The site on this FeoA-like domain protein from Eubacteriales, a member of a ferrous iron transport family, posed a mixed chemical problem. A binder had to satisfy the backbone of an exposed strand, cover the hydrophobic patch beside it, and accommodate several positively charged side chains. All structures and binding outcomes here came from computation, not experiment.

Target sequence: MILSDGRIGDTYVVAGLHLDEGITRRLEALGIFEGTKVKIMNMKKNGAVIIKVRGTRWALGREFASGIEAEEWQNETDN

Starting minibinder, 72 residues: QSEKEIDDEFIDKSADFFAKHIVRFEVGIRGGRDVLNLTVFLAKARLFYYYIDLATKNLYNLTTGDFVISFN

Structure prediction before any mutation:
Amino acid sequence: MILSDGRIGDTYVVAGLHLDEGITRRLEALGIFEGTKVKIMNMKKNGAVIIKVRGTRWALGREFASGIEAEEWQNETDN
Amino acid sequence: QSEKEIDDEFIDKSADFFAKHIVRFEVGIRGGRDVLNLTVFLAKARLFYYYIDLATKNLYNLTTGDFVISFN
């Protein structure tokens, strides 16, 4: 799924970045990469997605949020 | 668990103002005042740094100190 398809309040894991190389490198350098947990805090009408990563909030413009592949976080499946 | 959170109004208004960008928000202190620091970028643009003075609700360019907009 892409991050823009997620639900407000839910936590996801970044599964891939399908963005320009420059954006990908910057996100990785700033702490968003495959395996990063992200919580969706809000989604705006203009398509921007507001997320929380390790206590730090981000606003991702529409084209960037649609380029982040995400999976549901399942750390509390049984044992 | 919820810790002390920044007023979502500042996050939302910043997301409207920088609608086509990526913005990373960080709580900070500047000159003894609480601020919200913004790191703003596009793929080919250099990083731009701003802050919001939370008392005045004003956005400033961090490098120049110039006033940009009020979120009042």

In the starting model, binder residues 21 to 25 paired with the target backbone at Gly61, Ala59 and Arg57. The binder's first helix faced target Lys44 and Arg57, while its second and third strands met the target helix bearing Ile23 and Arg26. Every mutation was made in the binder, on the best design so far.

## Trial 1: position 25

Mutating phenylalanine 25 to aspartate made predicted binding far weaker than in the starting design. Phe25, on the first strand, had lain against target Arg57, Trp58 and Ala59 and shared a backbone hydrogen bond with that arginine. The variant could not be placed reliably. Presumably, charge attraction to the arginine could not replace the ring's packing.

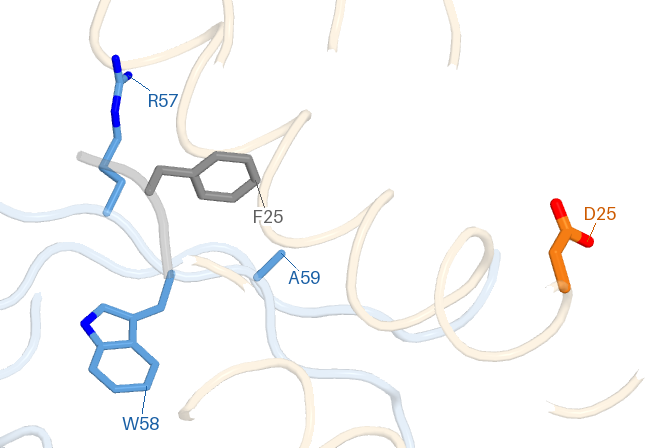
Phenylalanine 25 (gray) to aspartate (orange), overlaid on the earlier pose, with target Arg57, Trp58 and Ala59 in blue. Throughout, dashed lines are the polar contacts of just the one model drawn; the text follows the consensus of the predictions, so the two can differ.

## Trial 2: position 25

With phenylalanine 25 to glutamine, computed affinity fell steeply, and again no dependable binding geometry emerged. Since a neutral polar residue also failed, the likely problem was losing the large hydrophobic ring. Phe25 stayed.

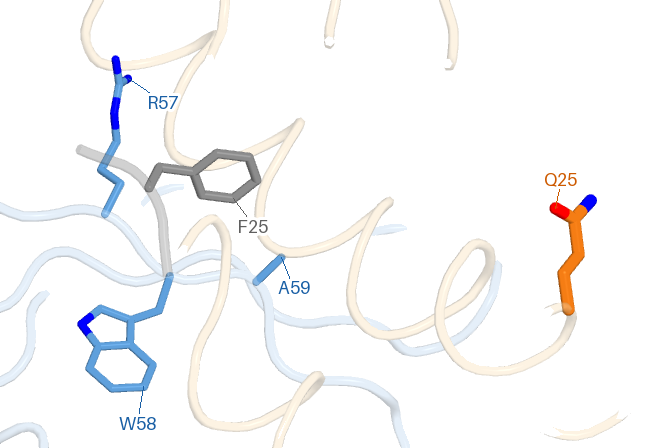
Phenylalanine 25 to glutamine, overlaid on the earlier pose beside target Arg57, Trp58 and Ala59.

## Trial 3: positions 7 and 41

Aspartate 7 to valine with phenylalanine 41 to isoleucine was set against the starting design, and its predicted binding was far superior. Position 7, on the first helix, had no persistent target contact before or after. On the second strand, Phe41 had touched target Ile23, Arg26, Leu30 and Trp58, whereas Ile41 kept only Arg26 and Leu30.

Meanwhile, binder Ala45 settled against target Gly22 and Ile23, and binder Asp16 gained a hydrogen bond to target Asn46. The smaller isoleucine may have let the binder seat better, though neither mutation was tested alone. Both were carried forward.

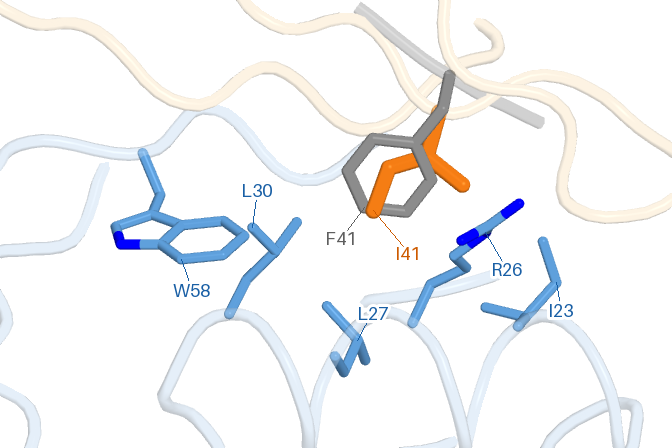
Phenylalanine 41 to isoleucine, with target Ile23, Arg26, Leu27, Leu30 and Trp58.

## Trial 4: positions 15 and 23

The variant combining alanine 15 to tryptophan and valine 23 to methionine was expected to bind much less tightly than the best design so far. Met23 kept the backbone bond to target Ala59. On the helix, Ala15 had rested on target Lys44, but Trp15 met target Asn46 and Ala48 instead, and salt bridges to target Lys44 and Arg57 disappeared. The bulky indole may have displaced the helix, although methionine could have contributed. Neither was kept.

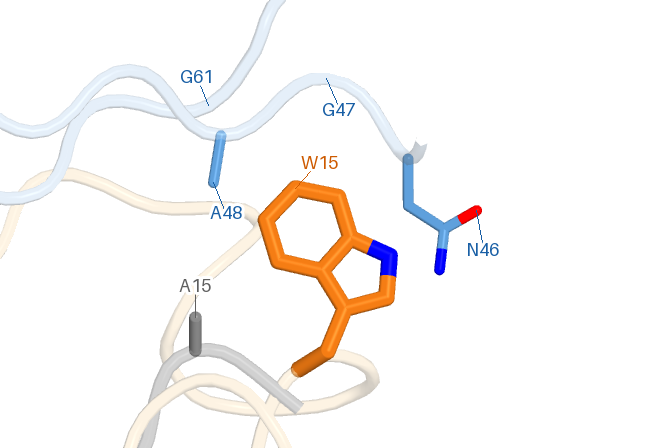
Alanine 15 to tryptophan near target Asn46 and Ala48, with the old binder overlaid on the new pose.

## Trial 5: positions 19 and 23

Alanine 19 to serine plus valine 23 to aspartate was a large regression in predicted binding, and was dropped. Loop residue Ala19 had only grazed the target, while Val23 had paired with target Ala59. The variant had no trustworthy pose. Aspartate favors strands much less than valine does, so it may have disturbed that pairing.

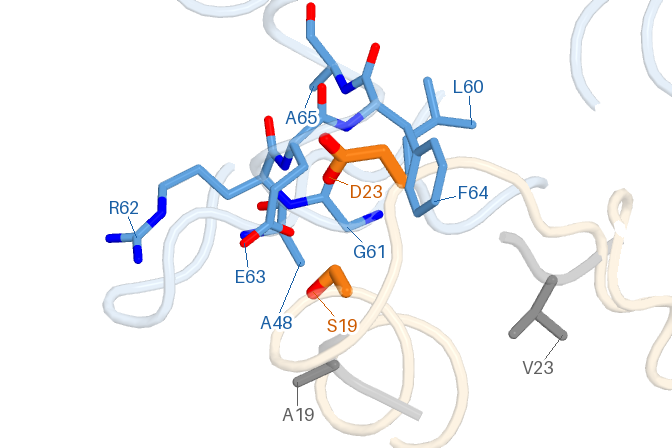
Valine 23 to aspartate and alanine 19 to serine, overlaid on the earlier pose near target Leu60, Gly61 and Arg62.

## Trial 6: positions 24 and 47

Modelled with arginine 24 to tyrosine and leucine 47 to aspartate, the design seemed a far weaker binder. Arg24 had lain across target Thr56 and Trp58, and third-strand Leu47 against target Arg26. No convincing complex remained to inspect. Losing leucine's packing was one plausible cause, but the effects could not be separated, and both mutations were discarded.

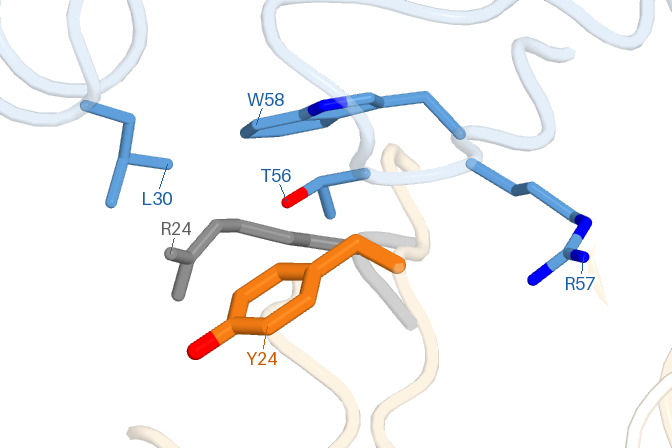
Arginine 24 to tyrosine, with target Leu30, Thr56, Arg57 and Trp58.

## Trial 7: positions 10 and 20

Phenylalanine 10 to leucine with lysine 20 to aspartate made predicted binding inferior, so the pair was not kept. Helix position 10 made no lasting target contact either way. In the loop, Lys20 had brushed target Phe64, and Asp20 brushed Gly61 as well. The helix contacts rearranged, with binder Asp8 switching from target Arg57 to Lys44, but this did not clearly explain the loss.

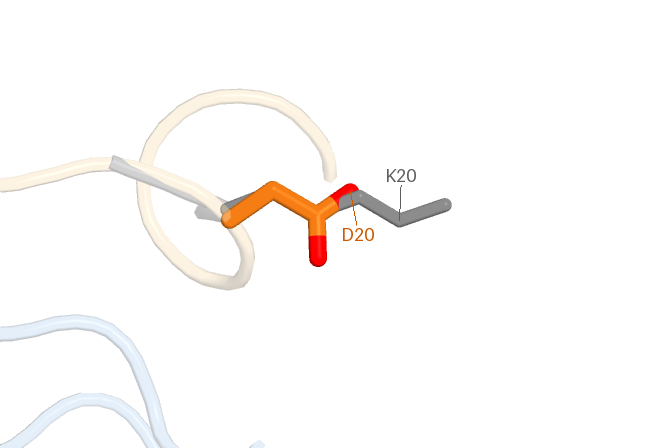
Lysine 20 to aspartate, with no target residue near enough to draw.

## Trial 8: positions 19 and 22

When alanine 19 to threonine was combined with isoleucine 22 to histidine, computed affinity dropped sharply. Ala19 had been peripheral, but first-strand Ile22 had nestled among target Leu27, Trp58, Leu60 and Phe64. The variant found no reliable placement. A polar imidazole probably suited that greasy patch poorly, though threonine's share was unknown. Both were rejected.

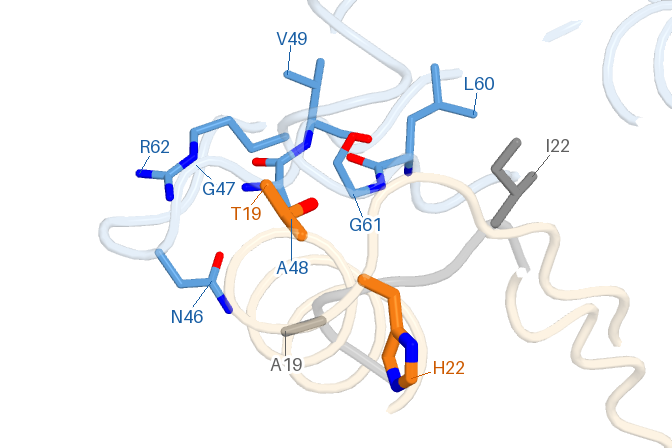
Isoleucine 22 to histidine and alanine 19 to threonine, overlaid on the earlier pose near target Asn46, Leu60 and Gly61.

## Trial 9: positions 24 and 45

Compared with the best design so far, arginine 24 to tyrosine plus alanine 45 to valine gave far poorer predicted binding. Tyr24 retained the contacts with target Thr56 and Trp58. Third-strand Val45 kept its backbone bond to target Arg26, but now leaned on that residue instead of Ile23. Valine may have crowded a close approach, yet tyrosine, shared with trial 6, was also a suspect. Neither was retained.

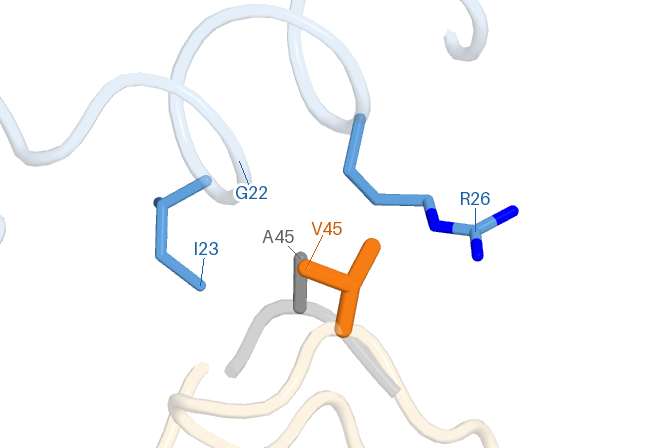
Alanine 45 to valine, with target Gly22, Ile23 and Arg26.

## Trial 10: position 42

Taken alone, leucine 42 to aspartate was predicted to tighten binding, and it was carried forward. This second-strand residue only skimmed target Ile23 before, and Ile23 and Phe64 afterward, while binder Asp16 lost its hydrogen bond to target Asn46. The contacts did not account for the gain.

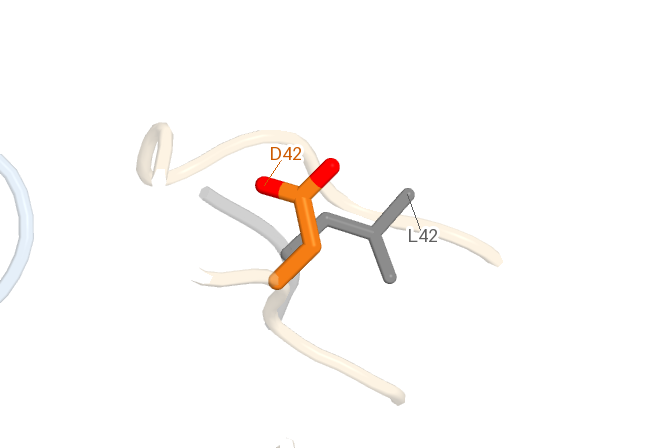
Leucine 42 to aspartate, with no target residue close enough to show.

## Trial 11: position 43

Alanine 43 to lysine was a step back in computed binding and was left out. Both loop residues made only glancing contact with target Asp20, Ile23 and Phe64. Lysine also approached target Glu63, but formed no salt bridge. Farther away, binder Asp8 and Asp16 lost their salt bridges as residues nearer the helix's start engaged target Arg57, suggesting an unhelpful shift.

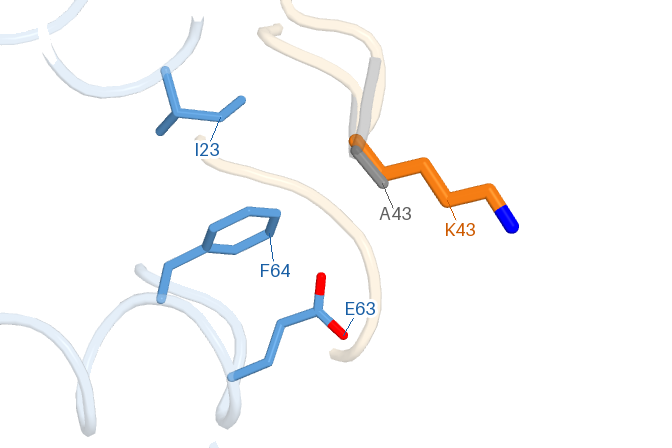
Alanine 43 to lysine, with target Ile23, Glu63 and Phe64.

## Trial 12: position 12

The aspartate 12 to leucine variant, modelled with the target, seemed no different as a binder. On the helix, Asp12 had lightly touched target Asn42, Lys44 and Ile50. Leu12 packed against the first two and made a backbone hydrogen bond to that lysine. The closer contact brought no evident benefit, so Asp12 stayed.

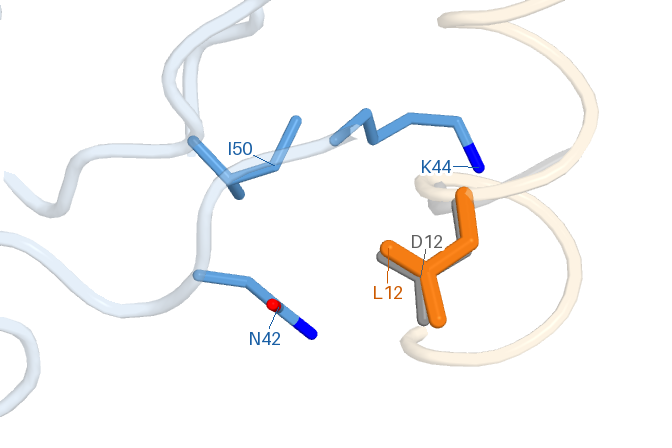
Aspartate 12 to leucine, with target Asn42, Lys44 and Ile50.

## Trial 13: position 10

Phenylalanine 10 to leucine, now by itself, made predicted binding superior and was adopted. Neither residue consistently touched the target, so the benefit may have come from packing within the binder. In hindsight, Asp20 was the likelier liability in trial 7, although the binder had since changed at position 42.

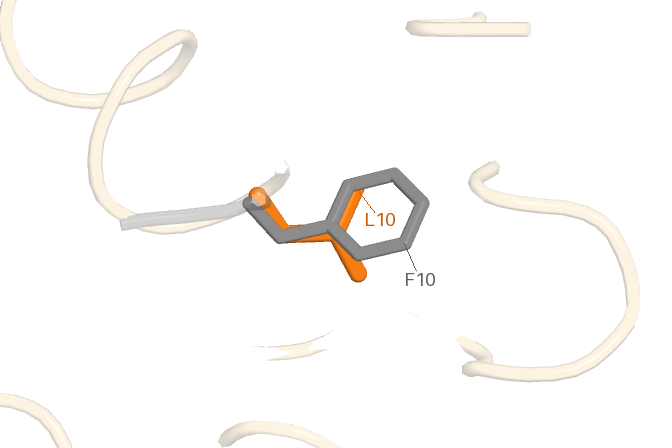
Phenylalanine 10 to leucine, with no target residue within drawing range.

## Trial 14: positions 12 and 19

With aspartate 12 to phenylalanine and alanine 19 to serine, computed affinity was preserved, and neither was adopted. In the best design so far, Asp12 now formed a salt bridge with target Lys44. Phe12 gave that up but added packing on target Asn42, perhaps an even trade. Ser19 stayed peripheral, and its apparent tolerance pointed toward Asp23 as the problem in trial 5.

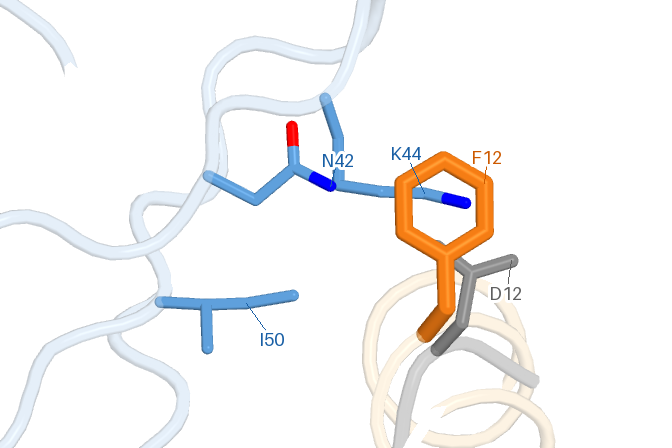
Aspartate 12 to phenylalanine, with target Asn42, Lys44 and Ile50.

## Trial 15: positions 7 and 12

Valine 7 to arginine with aspartate 12 to histidine gave predicted binding indistinguishable from the best design so far. Val7 had grazed target Arg57, whereas Arg7 found no stable partner. His12 replaced the salt bridge with hydrogen bonds to target Asn42 and Lys44 and packing on Asn42 and Ile50, which may have compensated. The pair was set aside.

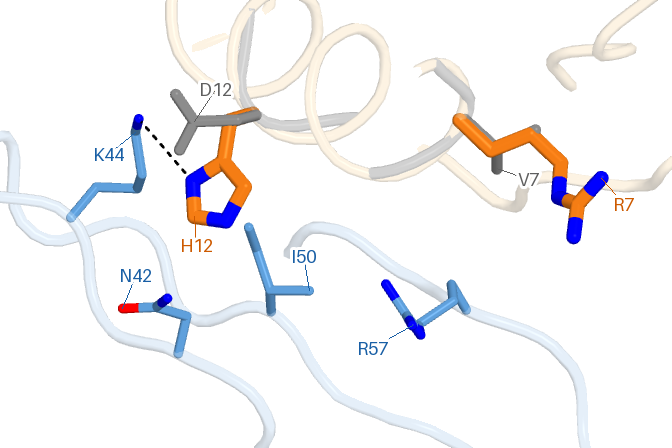
Aspartate 12 to histidine and valine 7 to arginine, with target Asn42, Lys44, Ile50 and Arg57.

## Trial 16: position 34

The aspartate 34 to proline variant was expected to bind about as tightly as before. Neither residue at this second-strand position held a target contact. Proline often disrupts strands because it lacks a backbone NH, but it appeared tolerated here. Asp34 remained.

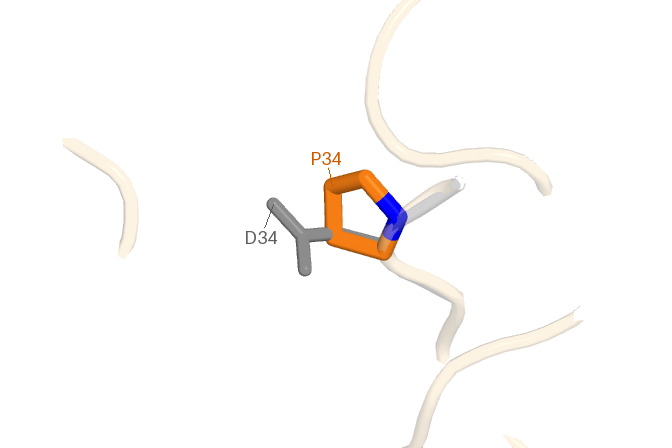
Aspartate 34 to proline, with no target residue nearby to draw.

## Trial 17: position 24

Arginine 24 to phenylalanine brought no real change in predicted binding and was not kept. Phe24 covered target Thr56 and Trp58 as arginine had, and also reached Leu30, while binder Asp12 lost its backbone bond to target Lys44. Positive charge therefore seemed dispensable here. This shifted suspicion toward binder Asp47 and Val45 in trials 6 and 9, without clearing tyrosine's hydroxyl.

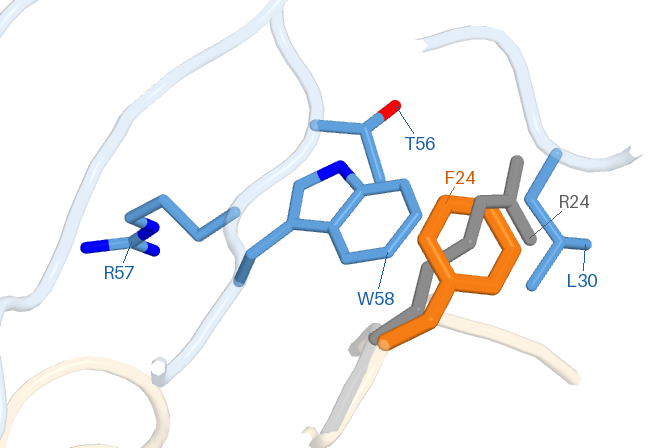
Arginine 24 to phenylalanine, with target Leu30, Thr56, Arg57 and Trp58.

## The overall best design

The best design came from trial 13 and was predicted to bind far better than the start. It carried aspartate 7 to valine, phenylalanine 10 to leucine, phenylalanine 41 to isoleucine and leucine 42 to aspartate.

Final sequence: QSEKEIVDELIDKSADFFAKHIVRFEVGIRGGRDVLNLTVIDAKARLFYYYIDLATKNLYNLTTGDFVISFN

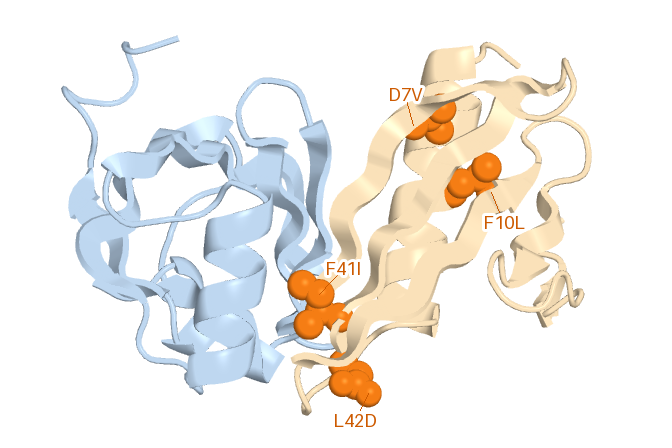
The final complex, with the target pale blue, the binder pale orange and side chains differing from the start as orange spheres.

The predictions favored a binder strand paired with target Arg57 through Gly61, with a large hydrophobic ring at position 25. Paired mutations suggested a need for hydrophobic Ile22 and strand-forming Val23 as well, while position 24 accepted arginine or phenylalanine over target Trp58. Against the target helix around Arg26, the preferred combination was aliphatic Ile41, small Ala45 and nonpolar Leu47.

On the binder's helix, the favored arrangement had Asp8 and Asp16 bridging to target Arg57 and Lys44, with Ile11 and small Ala15 packed between them and considerable freedom at position 12. Binder Leu10 and Asp42 helped despite little or no direct contact. The predictions argued against polar replacements at 25 and lysine at 43 and, less certainly, against polar residues at 22, 23 and 47, aspartate at 20, and added bulk at 15 or 45.